Substitutions in an antibody Fv modelled against PqqD

The starting design is an antibody Fv set against PqqD, the peptide chaperone of pyrroloquinoline quinone biosynthesis, from Tistrella.

Target: MNGGELPDPSARPRLARGVRLRQDPVRNRIILLAPESVIEANPSALAVLKACTGEVTIAAMAADLAARFGADRALVEADIRRLIADLVRRRLVVLA

Starting design: VH: EVQLVESGGGLVQPGGSLRLSCAASGFTFSDVAMSWVRQAPGKGLEWVSVIDDDGNINYADSVKGRFTISRHNSKNTLYLQMNSLRAEDTAVYYCARFDFLRYVWGQGTTVTVSS VL: DIVMTQSPSFLSASVGDRVTITCRASQGVNSFNLAWYQQKPGKAPKLLIYAADRLHSGVPSRFSGSGSGTEFTLTISSLQPEDFATYYCQQLDSDYRLTFGQGTKLEIK

In silico complex, binder last:
Amino acid sequence: MNGGELPDPSARPRLARGVRLRQDPVRNRIILLAPESVIEANPSALAVLKACTGEVTIAAMAADLAARFGADRALVEADIRRLIADLVRRRLVVLA
Amino acid sequence: EVQLVESGGGLVQPGGSLRLSCAASGFTFSDVAMSWVRQAPGKGLEWVSVIDDDGNINYADSVKGRFTISRHNSKNTLYLQMNSLRAEDTAVYYCARFDFLRYVWGQGTTVTVSS
Amino acid sequence: DIVMTQSPSFLSASVGDRVTITCRASQGVNSFNLAWYQQKPGKAPKLLIYAADRLHSGVPSRFSGSGSGTEFTLTISSLQPEDFATYYCQQLDSDYRLTFGQGTKLEIK
Repeated sequence: MNGGELPDPSARPRLARGVRLRQDPVRNRIILLAPESVIEANPSALAVLKACTGEVTIAAMAADLAARFGADRALVEADIRRLIADLVRRRLVVLA
Repeated sequence: EVQLVESGGGLVQPGGSLRLSCAASGFTFSDVAMSWVRQAPGKGLEWVSVIDDDGNINYADSVKGRFTISRHNSKNTLYLQMNSLRAEDTAVYYCARFDFLRYVWGQGTTVTVSS
Repeated sequence: DIVMTQSPSFLSASVGDRVTITCRASQGVNSFNLAWYQQKPGKAPKLLIYAADRLHSGVPSRFSGSGSGTEFTLTISSLQPEDFATYYCQQLDSDYRLTFGQGTKLEIK
């Protein structure tokens, strides 16, 4: 994905095939499992990844997270779009 | 509006104890990770401790075993219990919350450890 | 543990100058958790840049950030009188540990 191309807010991201979140009992936190690796989710990505079910639009994620964090919805939406673009580039998330 | 207000700072003798509080408003307190950061006079910023929304806790090595972070979600309050205080713990202590890609900071409360 | 090293530690500059502050990490840092702060004496740190290159709300456009991996920069394109302060870079690791650079004090020439 090019640096200037961001996913549309109507997109419904989901974890890529073979990628899943699970509780890490050693660190007592959620990690991202990919087919040939274990990837520690950074704290920013985790909130978004939990919503990457294929059933929730980026716009809906932004509304929910902005309300929970007390943040500006448009700002949160822009941040989510950039984060999702990075996760798609890394083949951890796909757009539906 | 997001607000974080620290309190409980003061003058204390080495070996003494002090409890800091951070009153939070304007967000769903139980959903976010909360941190304490300190700054000694004339020095840089130093992370002290974090408690996340699942209750997982981490401490800087310099305070481990002496400081206890906790939160009371129904009161929207973060705490730092500081025991066995040393002169090097003298600092302004800031409450900070992790807010999706960013931190939001309080105004700080001053702790002075001096004989 | 990740060590964040800023250069320079001290900078003297004139109003109107372009200034650049560099932050180097001892190992790779997730750009989304890299931030820059401005701090004036007696005040809490003020967020300038988050996610390495995103301007925080209300911050003047003369501030910008760039970089990835182990090297990040904060740039002030045309220094103003109110920009004289200490600047810190900050990263967040997967254990929620914050690591700050040692700071860069920017003073009027």

All structures here are computed, and whether a substitution strengthens, weakens or preserves binding is likewise calculated, not measured. Binder residues are numbered sequentially along each chain and prefixed H: (heavy) or L: (light); unprefixed residues are the target's.

CDR-H3 lies against the target's helices, with H:Phe100 among Ser44, Val48, Phe69, Asp79 and Ile80. L:Tyr50 hydrogen-bonds to Asp79, and L:Arg54 forms a salt bridge with it. CDR-L3 covers Pro43 and reaches Glu40 and Arg29. Each variant is compared with its parent, the best design so far.

The H:N58G+L:S94D variant is predicted to engage the target less strongly than the parent. H:Asn58, in CDR-H2, has no lasting contact, whereas L:Ser94, in CDR-L3, hydrogen-bonds to Glu40. Aspartate there may repel the glutamate, but the variant cannot be placed reliably, so the cause is uncertain.

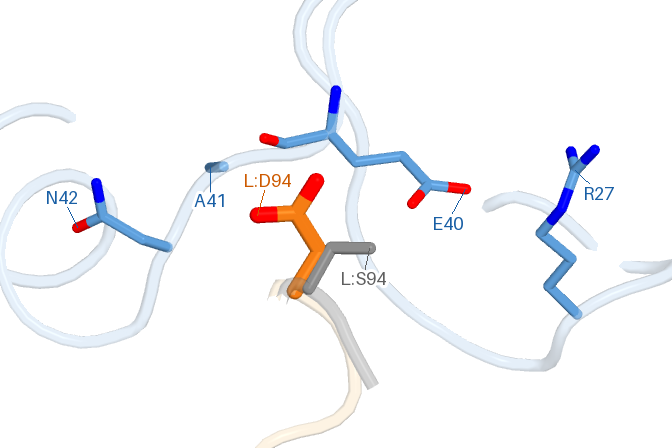
L:S94D near Arg27, Glu40 and Asn42, with the old side chain gray, the new one orange and target residues blue. Dashes in these pictures mark polar contacts in a single prediction; the text counts only contacts that most of the models share.

Introduce H:D99N+L:L92M and the result is essentially no shift in predicted binding. Position H:99, in CDR-H3, trades a glancing contact with Ala71 for one with Phe69. L:Met92 only grazes Pro43, which leucine rested against, and Ser44. Elsewhere L:Asn33 gains a hydrogen bond to Asn42 while the H:Leu101 backbone loses one to Ser44, changes that may offset each other.

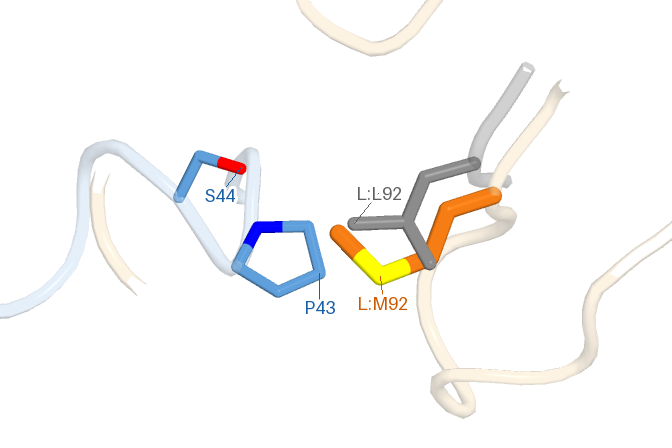
L:L92M beside Pro43 and Ser44.

With H:N58D+H:R102H+L:N33D, predicted binding is sharply up, and this variant becomes the parent. L:Asn33, in CDR-L1, simply leaned on Asn42; aspartate hydrogen-bonds to Asn42 and to both the side chain and backbone of Ser44. A carboxylate suits this spot, near the start of a helix, where backbone NH groups lack partners. In CDR-H3, H:His102 hydrogen-bonds to Asp79, which arginine hardly reached, while H:Asp58 stays clear of the target. The loop also resettles, with H:Asp99 against Phe69, H:Phe100 reaching Leu65 and some Ser44 contacts lost. The new hydrogen bonds plausibly account for the gain, but no substitution is isolated.

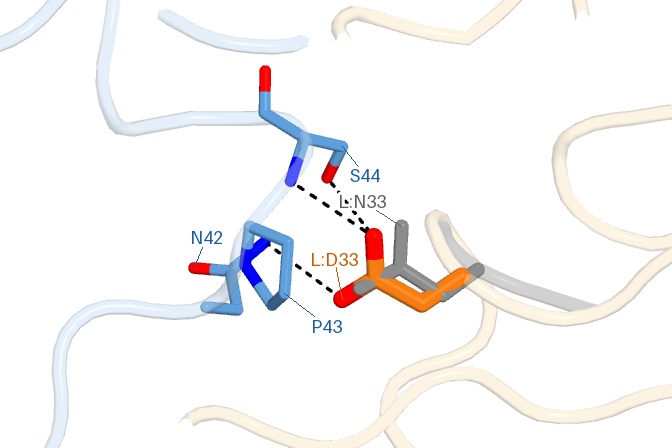
L:N33D beside Asn42, Pro43 and Ser44.

The H:D31P+L:S94T variant is expected to bind far more weakly than the parent. Proline cannot form the salt bridge that H:Asp31, in CDR-H1, makes with Arg68. Threonine retains a hydroxyl but adds a methyl group beside Glu40. Either could matter, and no dependable model of the complex emerges to separate them.

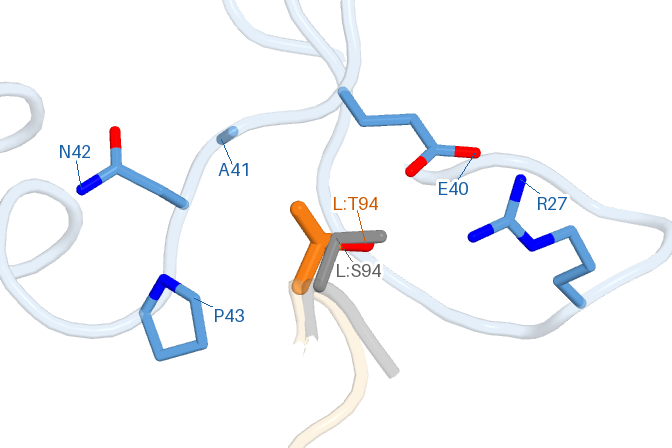
L:S94T overlaid on the parent's pose, near Arg27, Glu40 and Asn42.

Introducing H:T28Y+L:F32W leaves computed binding about where it was. H:Tyr28, in CDR-H1, touches Arg68 as threonine did and keeps their backbone-to-backbone hydrogen bond, which requires no particular side chain. L:Trp32, in CDR-L1, still covers Arg82 and Leu83 but gives up Asp86. The larger rings appear tolerated without adding anything, and the parent stays.

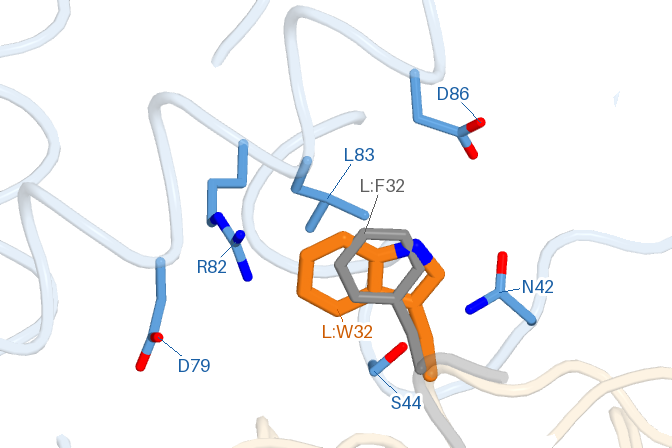
L:F32W beside Arg82, Leu83 and Asp86.

For H:G26V+H:D52Q+H:F100P, predicted binding is far down, with no well-defined placement. In the parent, H:Gly26 and H:Asp52 only brush Gly70 and Arg29, respectively, but H:Phe100 nestles against Leu65, Phe69 and Val76. Losing that ring from a hydrophobic patch, while constraining the CDR-H3 backbone with proline, is the likeliest cause.

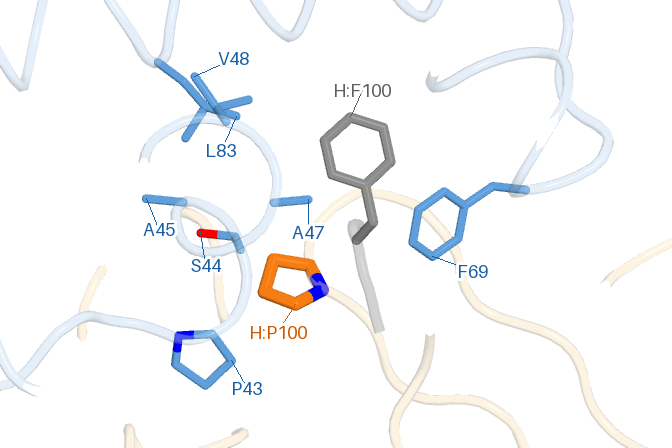
H:F100P overlaid on the parent's pose, near Ser44, Val48 and Phe69.

The H:D99F+L:D93R variant engages the target about as strongly as the parent in the model, and is not kept. H:Phe99 lies against Phe69 just as aspartate did. In CDR-L3, L:Asp93 skimmed Pro43, whereas arginine brings a positive charge near Arg29. Both changes may be minor, or a better hydrophobic contact may be cancelled by repulsion.

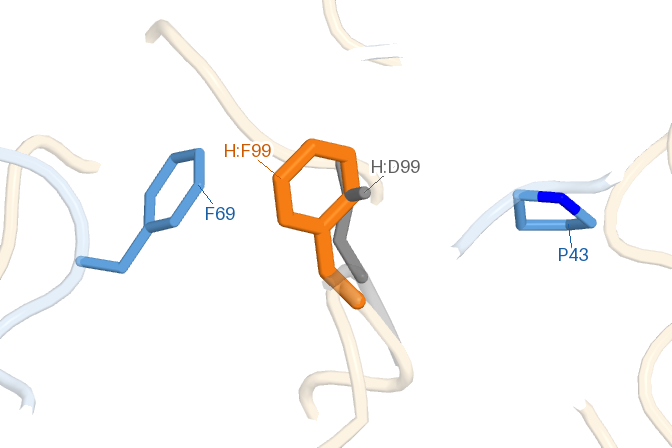
H:D99F with Pro43 and Phe69.

Make H:N56Y+L:R54Y and a steep decline in predicted binding follows. H:Asn56, in CDR-H2, sits against Asn28 and hydrogen-bonds to its backbone; tyrosine makes its contact and hydrogen bond with Arg29 instead. L:Tyr54, in CDR-L2, stays against Arg82 and removes a pairing of like charges, which would seem helpful. The lost backbone bond may matter, as may removing a positive charge near Asp79.

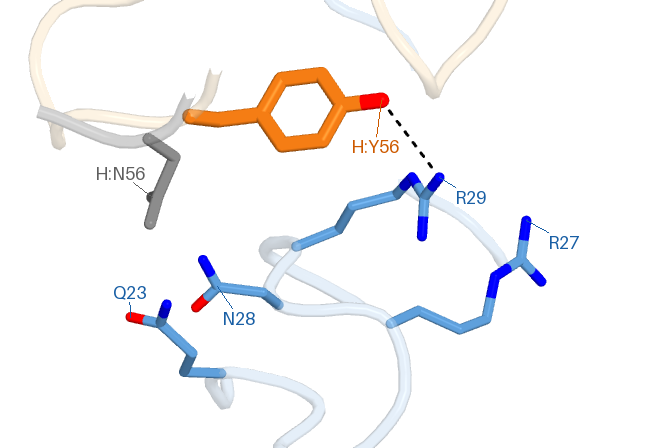
H:N56Y near Arg27, Asn28 and Arg29.

With H:N56V+L:D33N+L:R54G, expected binding is again far down, and the complex cannot be modelled reliably. Valine has no polar side chain for the Asn28 backbone, asparagine removes the charge facing Asn42 and Ser44, and glycine leaves nothing to rest on Arg82. Any of these could contribute.

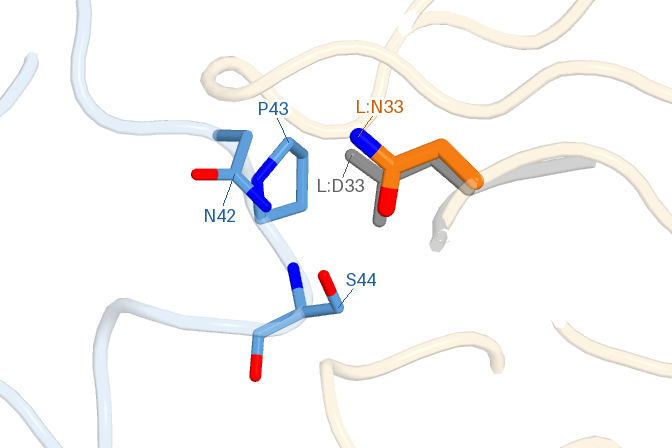
L:D33N overlaid on the parent's pose, beside Asn42, Pro43 and Ser44.

The L:A51V+L:R54F variant is predicted to bind much less strongly than the parent, and its position on the target is unresolved. Both sites are in CDR-L2, where L:Ala51 just reaches Arg82 and L:Arg54 lies along it. Valine may crowd this spot. Tyrosine, glycine and phenylalanine at L:54 have now each accompanied a large loss, suggesting that arginine is useful despite its like-charged neighbor, although it is never replaced alone.

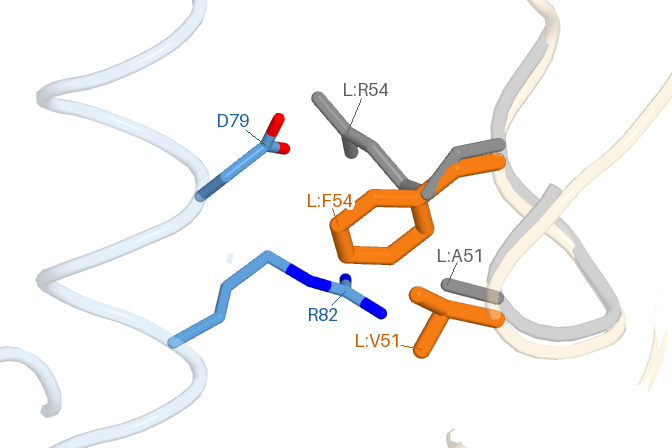
L:R54F and L:A51V overlaid on the parent's pose, near Asp79 and Arg82.

Introduce H:D53S+H:H102Y and predicted binding improves, making this variant the parent. H:Asp53, in CDR-H2, had only a faint contact with Lys50, and serine has no lasting one. H:Tyr102 preserves histidine's hydrogen bond to Asp79 and also settles against Ala71, Leu75 and Val76. Tyrosine can donate a hydrogen bond while covering nonpolar surface, so it is the more probable source of the gain, though the two are not tested apart.

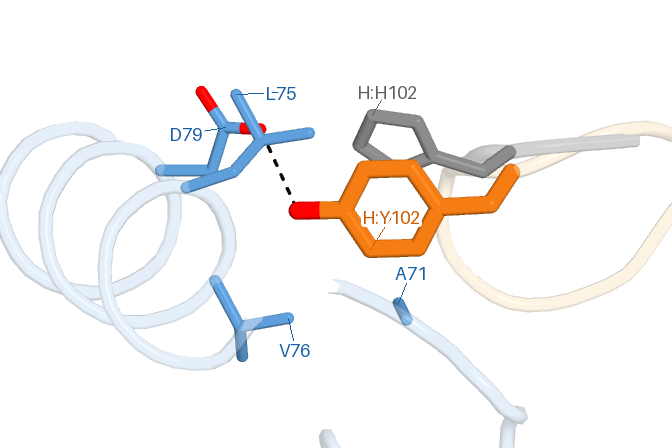
H:H102Y with Ala71, Leu75, Val76 and Asp79.

For H:D52Y+H:Y102T+L:D95W, computed binding is far down, and no credible arrangement is found. H:Asp52 has no lasting contact in this parent. Threonine is probably too short to span Ala71, Leu75, Val76 and Asp79, and tryptophan cannot reproduce the salt bridges from L:Asp95, in CDR-L3, to Arg27 and Arg29.

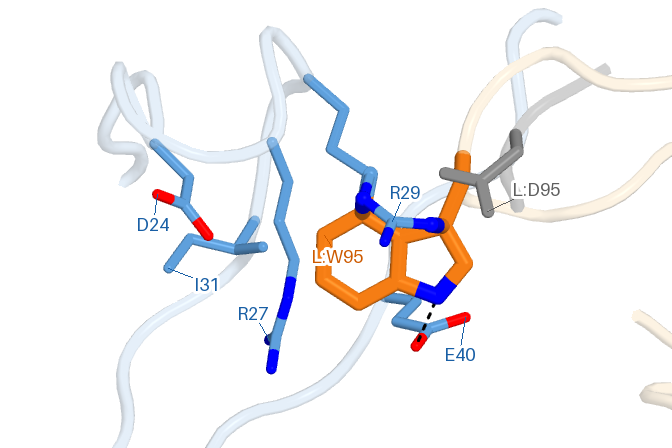
L:D95W near Arg27, Arg29 and Glu40.

The H:F100I+L:S94Y variant is expected to engage the target far less strongly than the parent. H:Ile100 retains Leu65 and Phe69 but no longer reaches Val76, while H:Tyr102 presses closer to Asp79. L:Tyr94 keeps serine's contact and hydrogen bond with Glu40. As with proline, the patch may be underfilled without the phenyl ring, but such modest contact changes do not fully explain so large a loss.

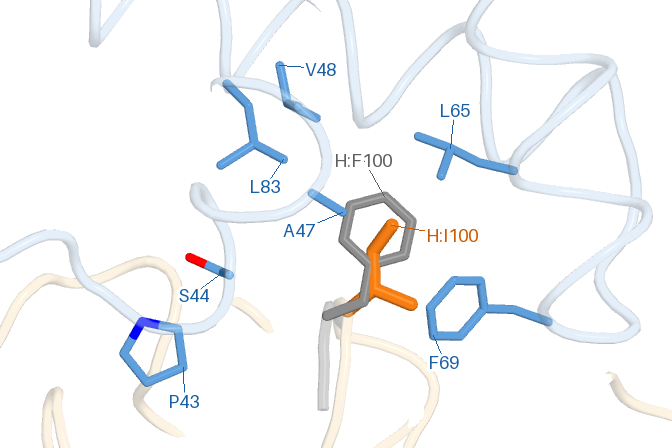
H:F100I near Val48, Leu65 and Phe69.

Introducing H:N56K+L:F32L produces a large drop in modelled binding. H:Lys56 still touches Asn28 but, like tyrosine, lacks the bond to its backbone, and it adds positive charge near Arg27 and Arg29. L:Leu32 keeps Leu83 and gains a hydrogen bond to Ser44 through its own backbone, but loses Arg82 and Asp86. H:Tyr102 also slips off Leu75. Since tryptophan was tolerated at L:32, that site may prefer a broad aromatic face.

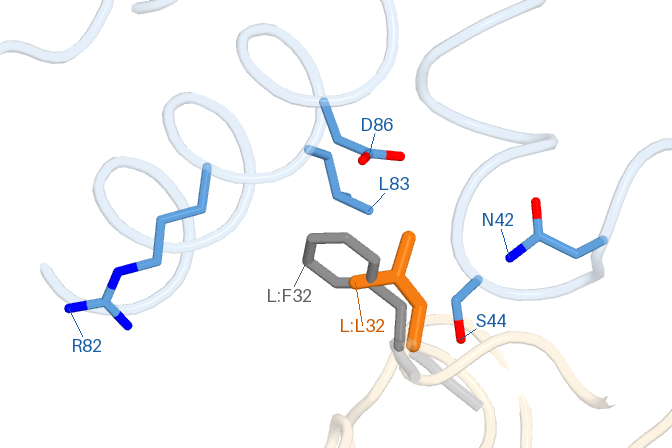
L:F32L near Ser44, Arg82, Leu83 and Asp86.

With H:D54I+H:L101K, predicted binding is far down, and the Fv finds no convincing position. H:Asp54, in CDR-H2, merely grazes Gln23, whereas H:Leu101 is tucked against Ser44 and Asp79. Lysine might seem a natural partner for Asp79, but burying its charge could cost more than the pairing returns. The isoleucine's share is unknown.

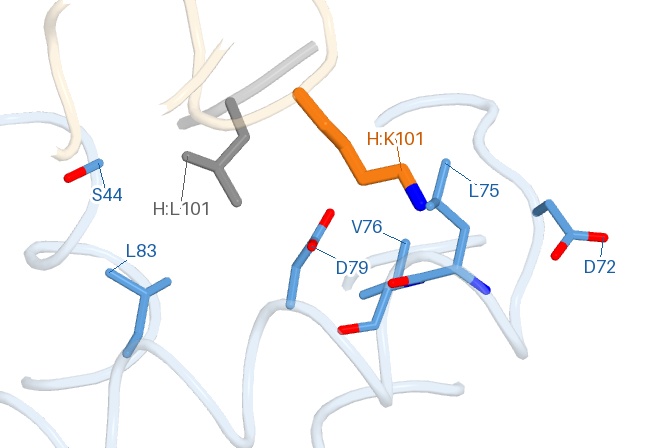
H:L101K overlaid on the parent's pose, near Ser44, Val76 and Asp79.

The best design overall carries H:D53S+H:N58D+H:R102Y+L:N33D. Its interface is modelled with confidence, and it is predicted to bind far better than the starting design.

Final design: VH: EVQLVESGGGLVQPGGSLRLSCAASGFTFSDVAMSWVRQAPGKGLEWVSVIDSDGNIDYADSVKGRFTISRHNSKNTLYLQMNSLRAEDTAVYYCARFDFLYYVWGQGTTVTVSS VL: DIVMTQSPSFLSASVGDRVTITCRASQGVNSFDLAWYQQKPGKAPKLLIYAADRLHSGVPSRFSGSGSGTEFTLTISSLQPEDFATYYCQQLDSDYRLTFGQGTKLEIK

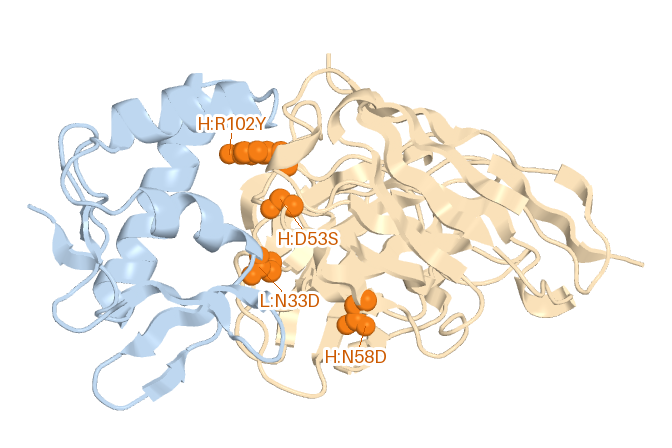
The final complex, with the target pale blue, the binder pale orange and side chains that differ from the start as orange spheres.

For this target, the predictions favor a hydrophobic CDR-H3 surrounded by well-placed polar groups. In the center they favor phenylalanine at H:100 against Leu65, Phe69 and Val76, leucine at H:101, and tyrosine at H:102, covering Ala71, Leu75 and Val76 while bonding to Asp79. L:Tyr50 and L:Arg54 also engage Asp79 in the final model, and an aromatic ring at L:32 covers Arg82 and Leu83.

Around this core, they favor aspartate at L:33 for Asn42 and Ser44, at L:95 for Arg27 and Arg29, and at H:31 for Arg68, with small polar side chains at H:56 for the Asn28 backbone and at L:94 for Glu40. Positions H:28, H:99, L:92 and L:93 appear more permissive. The predictions argue against shrinking the aromatic side chains, placing a charge at H:101, removing the salt bridges, or replacing H:Asn56, L:Arg54 or L:Ser94. Because every variant combines substitutions, each preference remains an inference.